# Designing a minibinder for a Clostridium PAS fold protein

The target was a PAS fold protein from Clostridium, or possibly a single domain of it.

Target sequence: MSNITALRGIKELPFIVANDDVIVEVSQQFLDMTEFTVEDFKNKNIVELFRVLRVGPGVSYENIDDTTDYFLFTKSFEVKFVNIKVTGDIQEKVYVF

Starting binder sequence: MYEYELIAVRAGDREWDYYVTRDSDLNRIVDIFYRYYGGDVIEIELTPITEEEAREIREEALR

Folding the sequences together gives this model.
């Protein structure tokens, strides 16, 4: 568990952390929600994550609005409905689902 | 008998977006599309597919 997770009070939430759009941390809660493994995402570009999950509607990882209802699809094709919160800057960006 | 659904959707003149789900919550997905693209004409096509077809579509989308 990273220091950013503890400082932001998101320790128990589904989150991912990206440095320069490369995924460097994925919470266990995110893996549990999506049914994927850390190997499916770690060191991949955030674009690939959004593509794997088919995050929609019309979302670009660059233009996430935290008031919009989004959907995504698990490894077993189950739909999940989320609101995505994004904090930080390009050096360390945290996505909370 | 088909457990999976292929959802093809577009707003206005945009290209079709494709999603695959085994969930029966299609109405909620559709409602979210209408809320997001309000003011555009929304087109939706639903096609029952097999599990094998679902996996093939996901694999092609990753390319």
């Amino acid at each position: 568990m990273s220091n950013i997770t503890a400082l932001r009070g998101i320790k128990e939430l589904p989150f991912i952390v990206a440095n320069d759009d490369v995924i460097v941390e994925v919470s266990q809660q995110f893996l549990d929600m999506t049914e994927f493994t850390v190997e499916d995402f770690k060191n991949k570009n955030i674009v690939e994550l959004f593509r794997v999950l088919r995050v929609g509607p019309g979302v670009s990882y660059e233009n996430i609005d935290d008031t919009t209802d989004y959907f995504l699809f698990t490894k077993s094709f189950e739909v999940k409905f989320v609101n995505i919160k994004v904090t930080g800057d390009i050096q360390e960006k945290v996505y909370v689902f | 008998m088909y457990e999976y659904e292929l959802i093809a959707v577009r707003a206005g003149d945009r290209e079709w977006d494709y999603y695959v789900t085994r969930d029966s919550d299609l109405n909620r997905i559709v409602d979210i599309f209408y809320r997001y693209y309000g003011g555009d004409v929304i087109e939706i096509e639903l096609t029952p597919i097999t599990e094998e077809e679902a996996r093939e579509i996901r694999e092609e989308a990753l390319r």

All structures and binding changes described here were computed predictions, not laboratory measurements.

## 1. Candidate R35K + A54L

R35K + A54L was predicted to bind far worse than the starting design, which remained the incumbent. In that design, binder R35 on helix 1 formed a salt bridge with target D69, and binder A54 on helix 2 lay against target F77. Lysine keeps the charge with less reach, while leucine adds bulk. The candidate could not be placed reliably on the target, so the cause remained unclear.

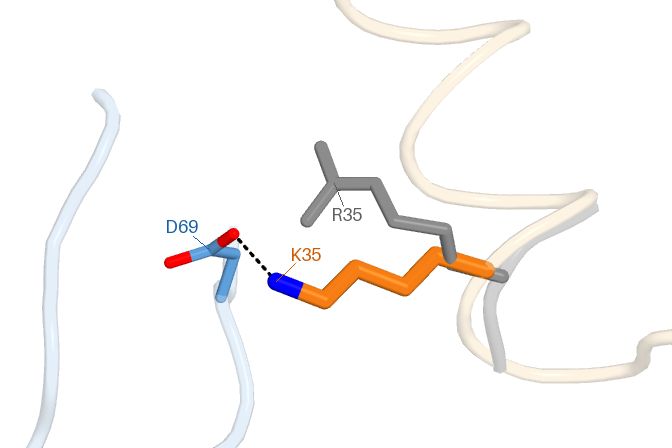
R35K beside target D69, with the old side chain gray, the new one orange and target residues blue. Dashes in these pictures mark polar contacts in a single prediction; only those that persist from model to model count as bonds in the text.

## 2. Candidate D25Q + R55E + A61I

D25Q + R55E + A61I was predicted to stabilize the complex and became the incumbent. Binder loop residue D25 had touched target V79 and F81, whereas Q25 touched only F81. On helix 2, E55 settled against target F77, which the arginine had only grazed, and I61 reached target R54. Binder D17 also gained a salt bridge with R54. Removing a charge beside hydrophobic residues and packing helix 2 more fully may both have helped.

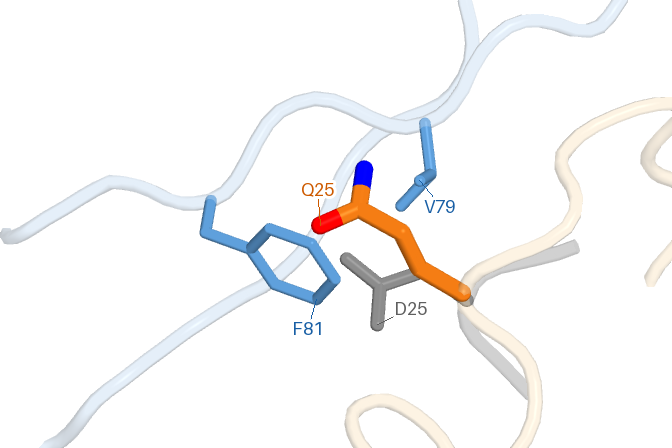
D25Q with target V79 and F81.

## 3. Candidate Y18R + F33L

With Y18R + F33L, predicted binding improved, and both substitutions were carried forward. Binder position 18 on strand 2 kept its backbone hydrogen bond to target R54, a bond that needs no particular side chain. On helix 1, leucine covered target P57 and F71 as phenylalanine had. Binder Y19 gained contact with target G56, while the D17 salt bridge disappeared. These modest changes did not clearly explain the gain.

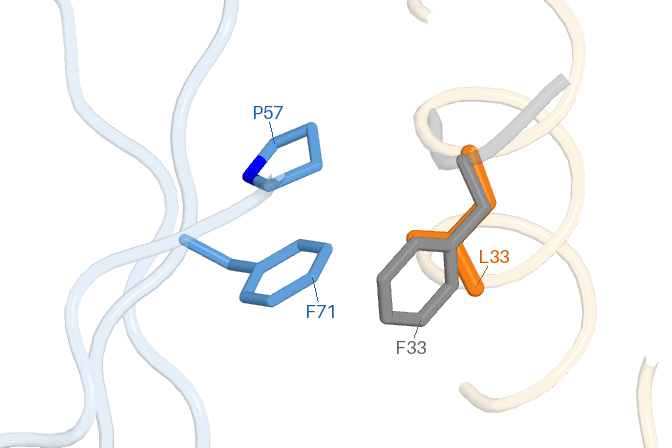
F33L with target P57 and F71.

## 4. Candidate Y19F + R63Q

Y19F + R63Q was predicted to bind worse than the incumbent. Without the tyrosine hydroxyl, binder residue 19 on strand 2 still lay against target R54, F71 and F73 but no longer met G56. At the binder's C-terminus, R63 had made a backbone hydrogen bond to target R51, which Q63 scarcely reached. Either loss could have mattered, and the return of the D17 salt bridge evidently did not compensate.

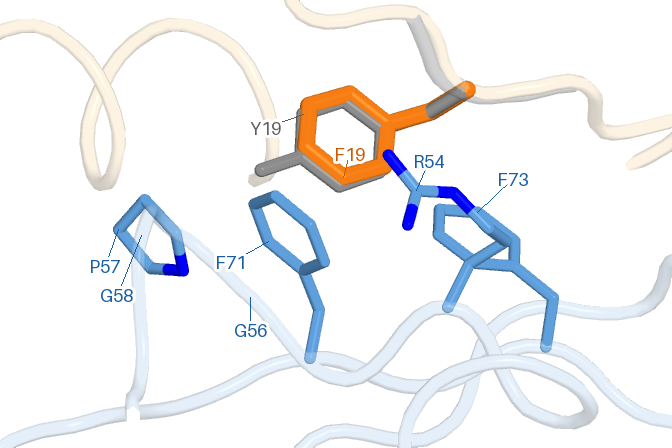
Y19F with target R54, G56, P57, G58, F71 and F73.

## 5. Candidate V20P + I32S

V20P + I32S was predicted to destabilize the complex. Binder I32 on helix 1 had nestled among target P57, D69, F71 and F81, but the small, polar serine reached only F71. Binder Q25 and I29 also lost F81, suggesting a loosened hydrophobic patch. P20 kept valine's contact with target F77, although proline lacks a backbone NH and may have strained strand 2.

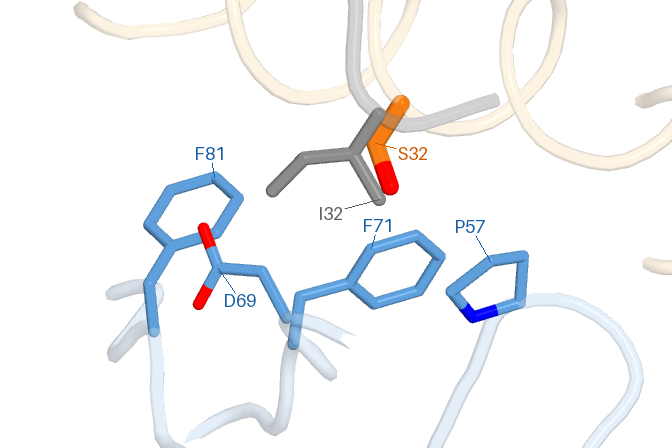
I32S with target P57, D69, F71 and F81.

## 6. Candidate I29V + I49V + R63Q

Predicted binding was far worse for I29V + I49V + R63Q. Binder I29 on helix 1 had spanned target F71, F73, V79 and F81, and valine, one carbon smaller, lost F73. Binder Q63 and I61 no longer hydrogen-bonded to target R51. Position 49 on strand 3 had no lasting target contact with either side chain, so any effect there was probably indirect.

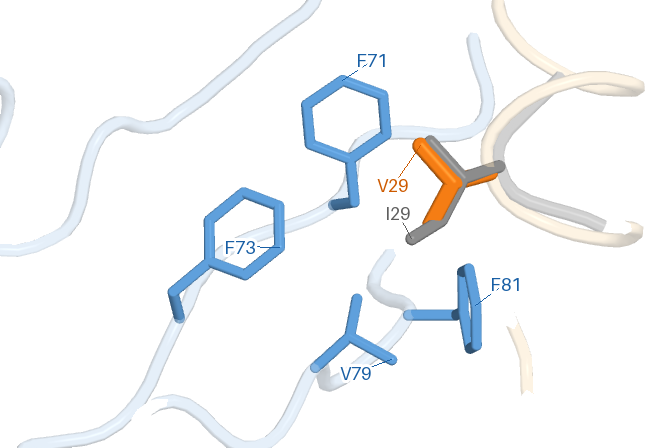
I29V with target F71, F73, V79 and F81.

## 7. Candidate D17E + R22L + I29V

D17E + R22L + I29V was predicted to destabilize the complex greatly. Binder E17 on strand 2 gained a hydrogen bond to the backbone of target G58. In the following loop, L22 kept the backbone pairing with target F77 but lost arginine's packing there and its salt bridge with E78. V29 this time lost target F81 instead of F73, suggesting that valine was too small to cover the whole patch.

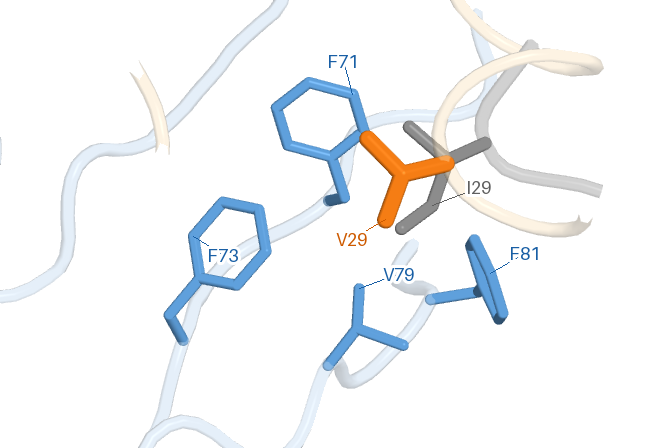
I29V among target F71, F73, V79 and F81.

## 8. Candidate R28W + I29W + Y37T

R28W + I29W + Y37T was predicted to bind far worse. In the incumbent's helix 1, R28 rested on target F81, I29 filled the adjoining hydrophobic patch, and Y37 touched target P57 and hydrogen-bonded to the G58 backbone. No dependable binding geometry emerged for the candidate. Adjacent tryptophans may have crowded the patch, and threonine probably lacked tyrosine's reach.

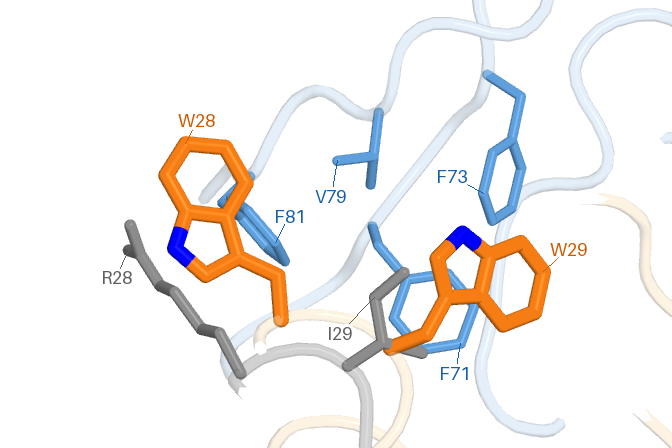
I29W and R28W, laid onto the earlier design's pose, with target F71, F73, V79 and F81.

## 9. Candidate Y19F + R22L

A large predicted destabilization followed Y19F + R22L. Binder F19 again missed target G56, and L22 retained only its backbone pairing with target F77, giving up the E78 salt bridge. Helix 2 made new contacts with target V52, F36 and D40, but lost the packing of E55 on target F77 and the hydrogen bond from R58 to target T74. Both R22L candidates fared very poorly, hinting that the arginine mattered.

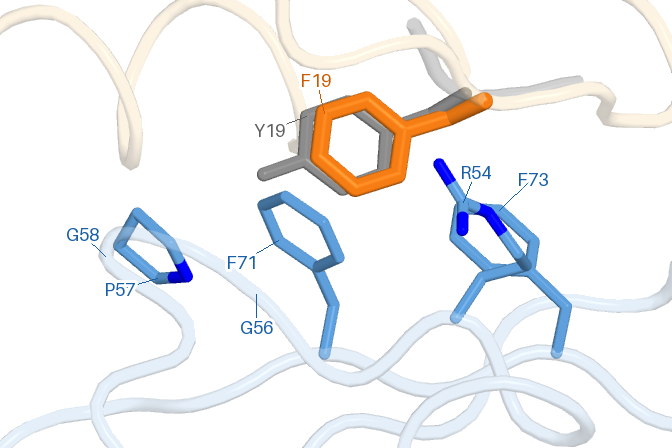
Y19F with target R54, G56, P57, G58, F71 and F73.

## 10. Candidate L33N + Y37R + I61V

L33N + Y37R + I61V was predicted to bind much worse. On binder helix 1, the polar N33 made only marginal contact with target P57 and F71, a surface better suited to leucine. R37 lost tyrosine's packing on P57 and its hydrogen bond to target G58. On helix 2, V61 still touched target R51 and R54 but lacked the backbone bond to R51. The helix 1 losses seemed the likelier cause.

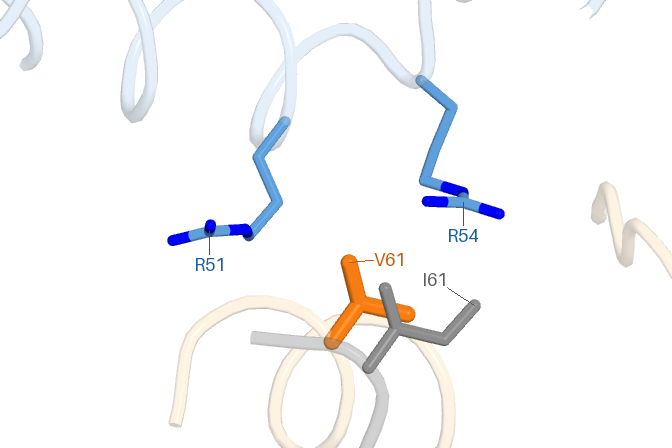
I61V with target R51 and R54.

## 11. Candidate I32T + Y36M + Y37R

The complex was predicted to be less stable with I32T + Y36M + Y37R, all on binder helix 1. T32 kept target P57 and F71 but lost D69 and F81. M36 held on to target P57 and T68 while trading G58 for Y70, and R37 made no persistent contact. Binder R35 also lost its salt bridge with D69. Like serine, threonine appeared too small and polar for position 32.

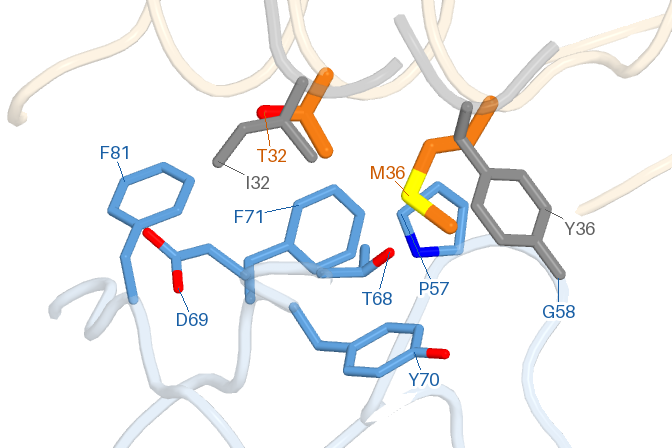
I32T and Y36M with target P57, G58, T68, D69, Y70, F71 and F81.

## 12. Candidate I29F + I32L + Y36H

I29F + I32L + Y36H was predicted to bind far worse, and the binder shifted on the target. F29 touched only target F71 and F73, while L32 moved from P57, D69 and F71 toward V79, keeping F81. H36 hydrogen-bonded to the target's D69 backbone, but binder R22 lost its backbone pairing with target F77. Since positions 29 and 32 remained hydrophobic, shape probably mattered as well.

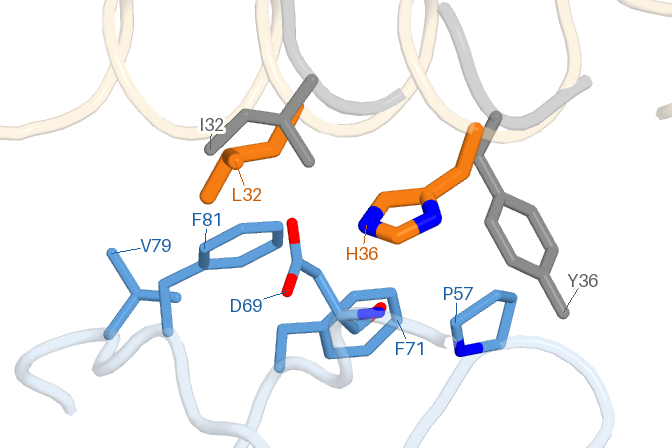
Y36H and I32L with target P57, D69, F71, V79 and F81, the old binder laid onto the new pose.

## 13. Candidate Y19S + Y37I + R58V

Y19S + Y37I + R58V was predicted to be strongly destabilizing, and its position on the target was uncertain. In the incumbent, R58 on helix 2 hydrogen-bonded to the backbones of target T74 and K75 and lay against K75 and F77. A valine side chain cannot make such bonds. Serine also removed the ring of binder Y19, and isoleucine the hydroxyl of Y37, so several anchors were probably lost together.

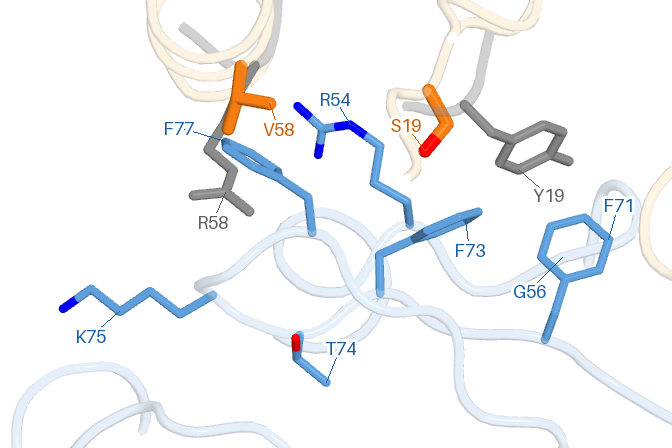
Y19S and R58V with target R54, G56, F71, F73, T74, K75 and F77.

## 14. Candidate Y4D + R22F + I29L

For Y4D + R22F + I29L, the prediction was worse binding. Binder Y4 on strand 1 had leaned on target F77, which the short, charged D4 did not. F22 touched target F77 and E78 without the backbone pairing or salt bridge. L29 kept target F71 and F73 but lost V79 and F81, suggesting that isoleucine's branching suited this patch better than that of its isomer.

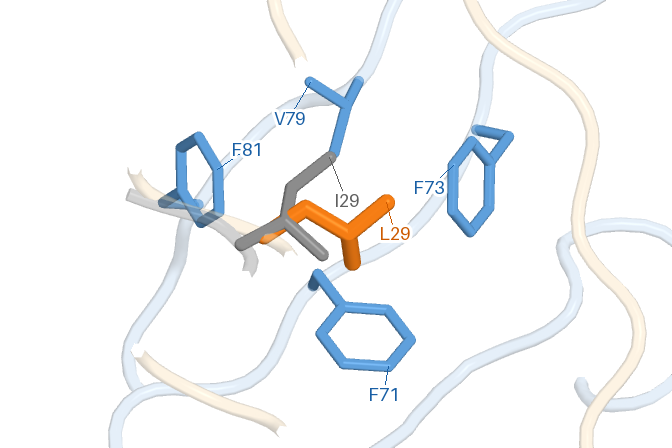
I29L with target F71, F73, V79 and F81.

## 15. Candidate R35N + Y36F + A54L

R35N + Y36F + A54L lowered the predicted stability of the complex. The shorter, neutral binder N35 lost the salt bridge with target D69. F36 preserved tyrosine's contacts with target P57, G58 and T68, although neighboring Y37 lost its hydrogen bond to G58. Binder L54 still touched target F77, but E55 no longer did. Both the missing charge and the added bulk were plausible causes.

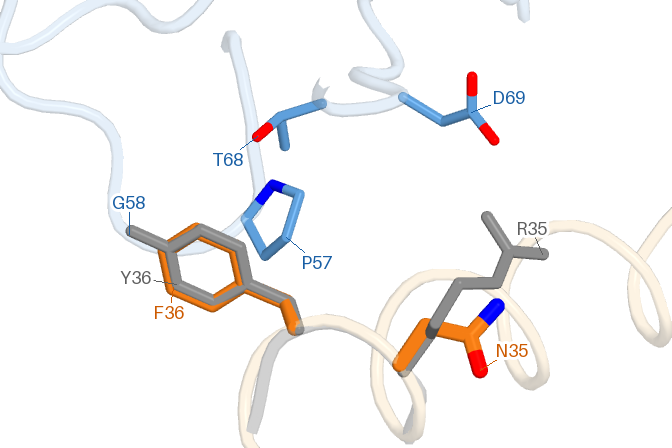
Y36F and R35N with target P57, G58, T68 and D69.

## 16. Candidate Y19N + R63A

Y19N + R63A was predicted to bind far worse than the incumbent. Binder N19 hydrogen-bonded to target R54 and still touched F73, but lost G56 and F71. Flanking residues R18 and T21 lost their hydrogen bonds to target R54 and F77, and A63 lost the bond to target R51. A large ring at position 19 may have helped seat all of strand 2.

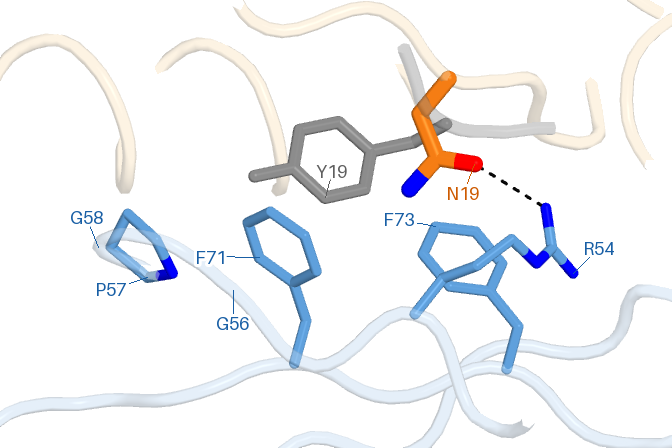
Y19N with target R54, G56, P57, G58, F71 and F73.

## The best design and what the target favored

The best design was candidate 3, which carried Y18R + D25Q + F33L + R55E + A61I. It was predicted to bind far better than the starting design, with a confidently modelled interface.

Final binder sequence: MYEYELIAVRAGDREWDRYVTRDSQLNRIVDILYRYYGGDVIEIELTPITEEEAEEIREEILR

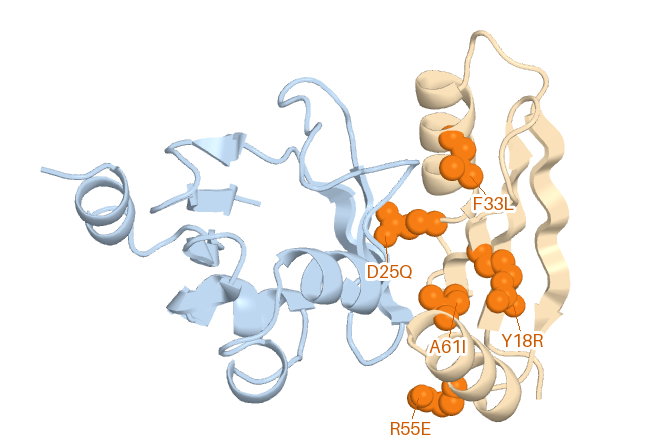
The final complex, with the target pale blue, the binder pale orange and side chains that differ from the start as orange spheres.

Because substitutions always came in groups, the preferences of single positions remained inferences. The predictions favored close hydrophobic coverage of target P57, F71, F73, V79 and F81, supplied by isoleucine at binder positions 29 and 32, leucine at 33 and tyrosine at 19. Binder Y36 and Y37 covered the target's P57–G58 loop, while Y4, V20, A54 and E55 surrounded target F77.

Around this core, the predictions favored long, hydrogen-bonding side chains: binder R22 and R35 paired with target E78 and D69, and binder R58 reached the T74 and K75 backbones. Binder I61, L62 and R63 lay along target R51, V52 and R54.

The changes to avoid, according to the predictions, were small or polar residues at binder positions 19, 32 and 33, resizing or reshaping I29, removing the anchoring arginines or Y37, and disturbing the backbone pairing with target F77.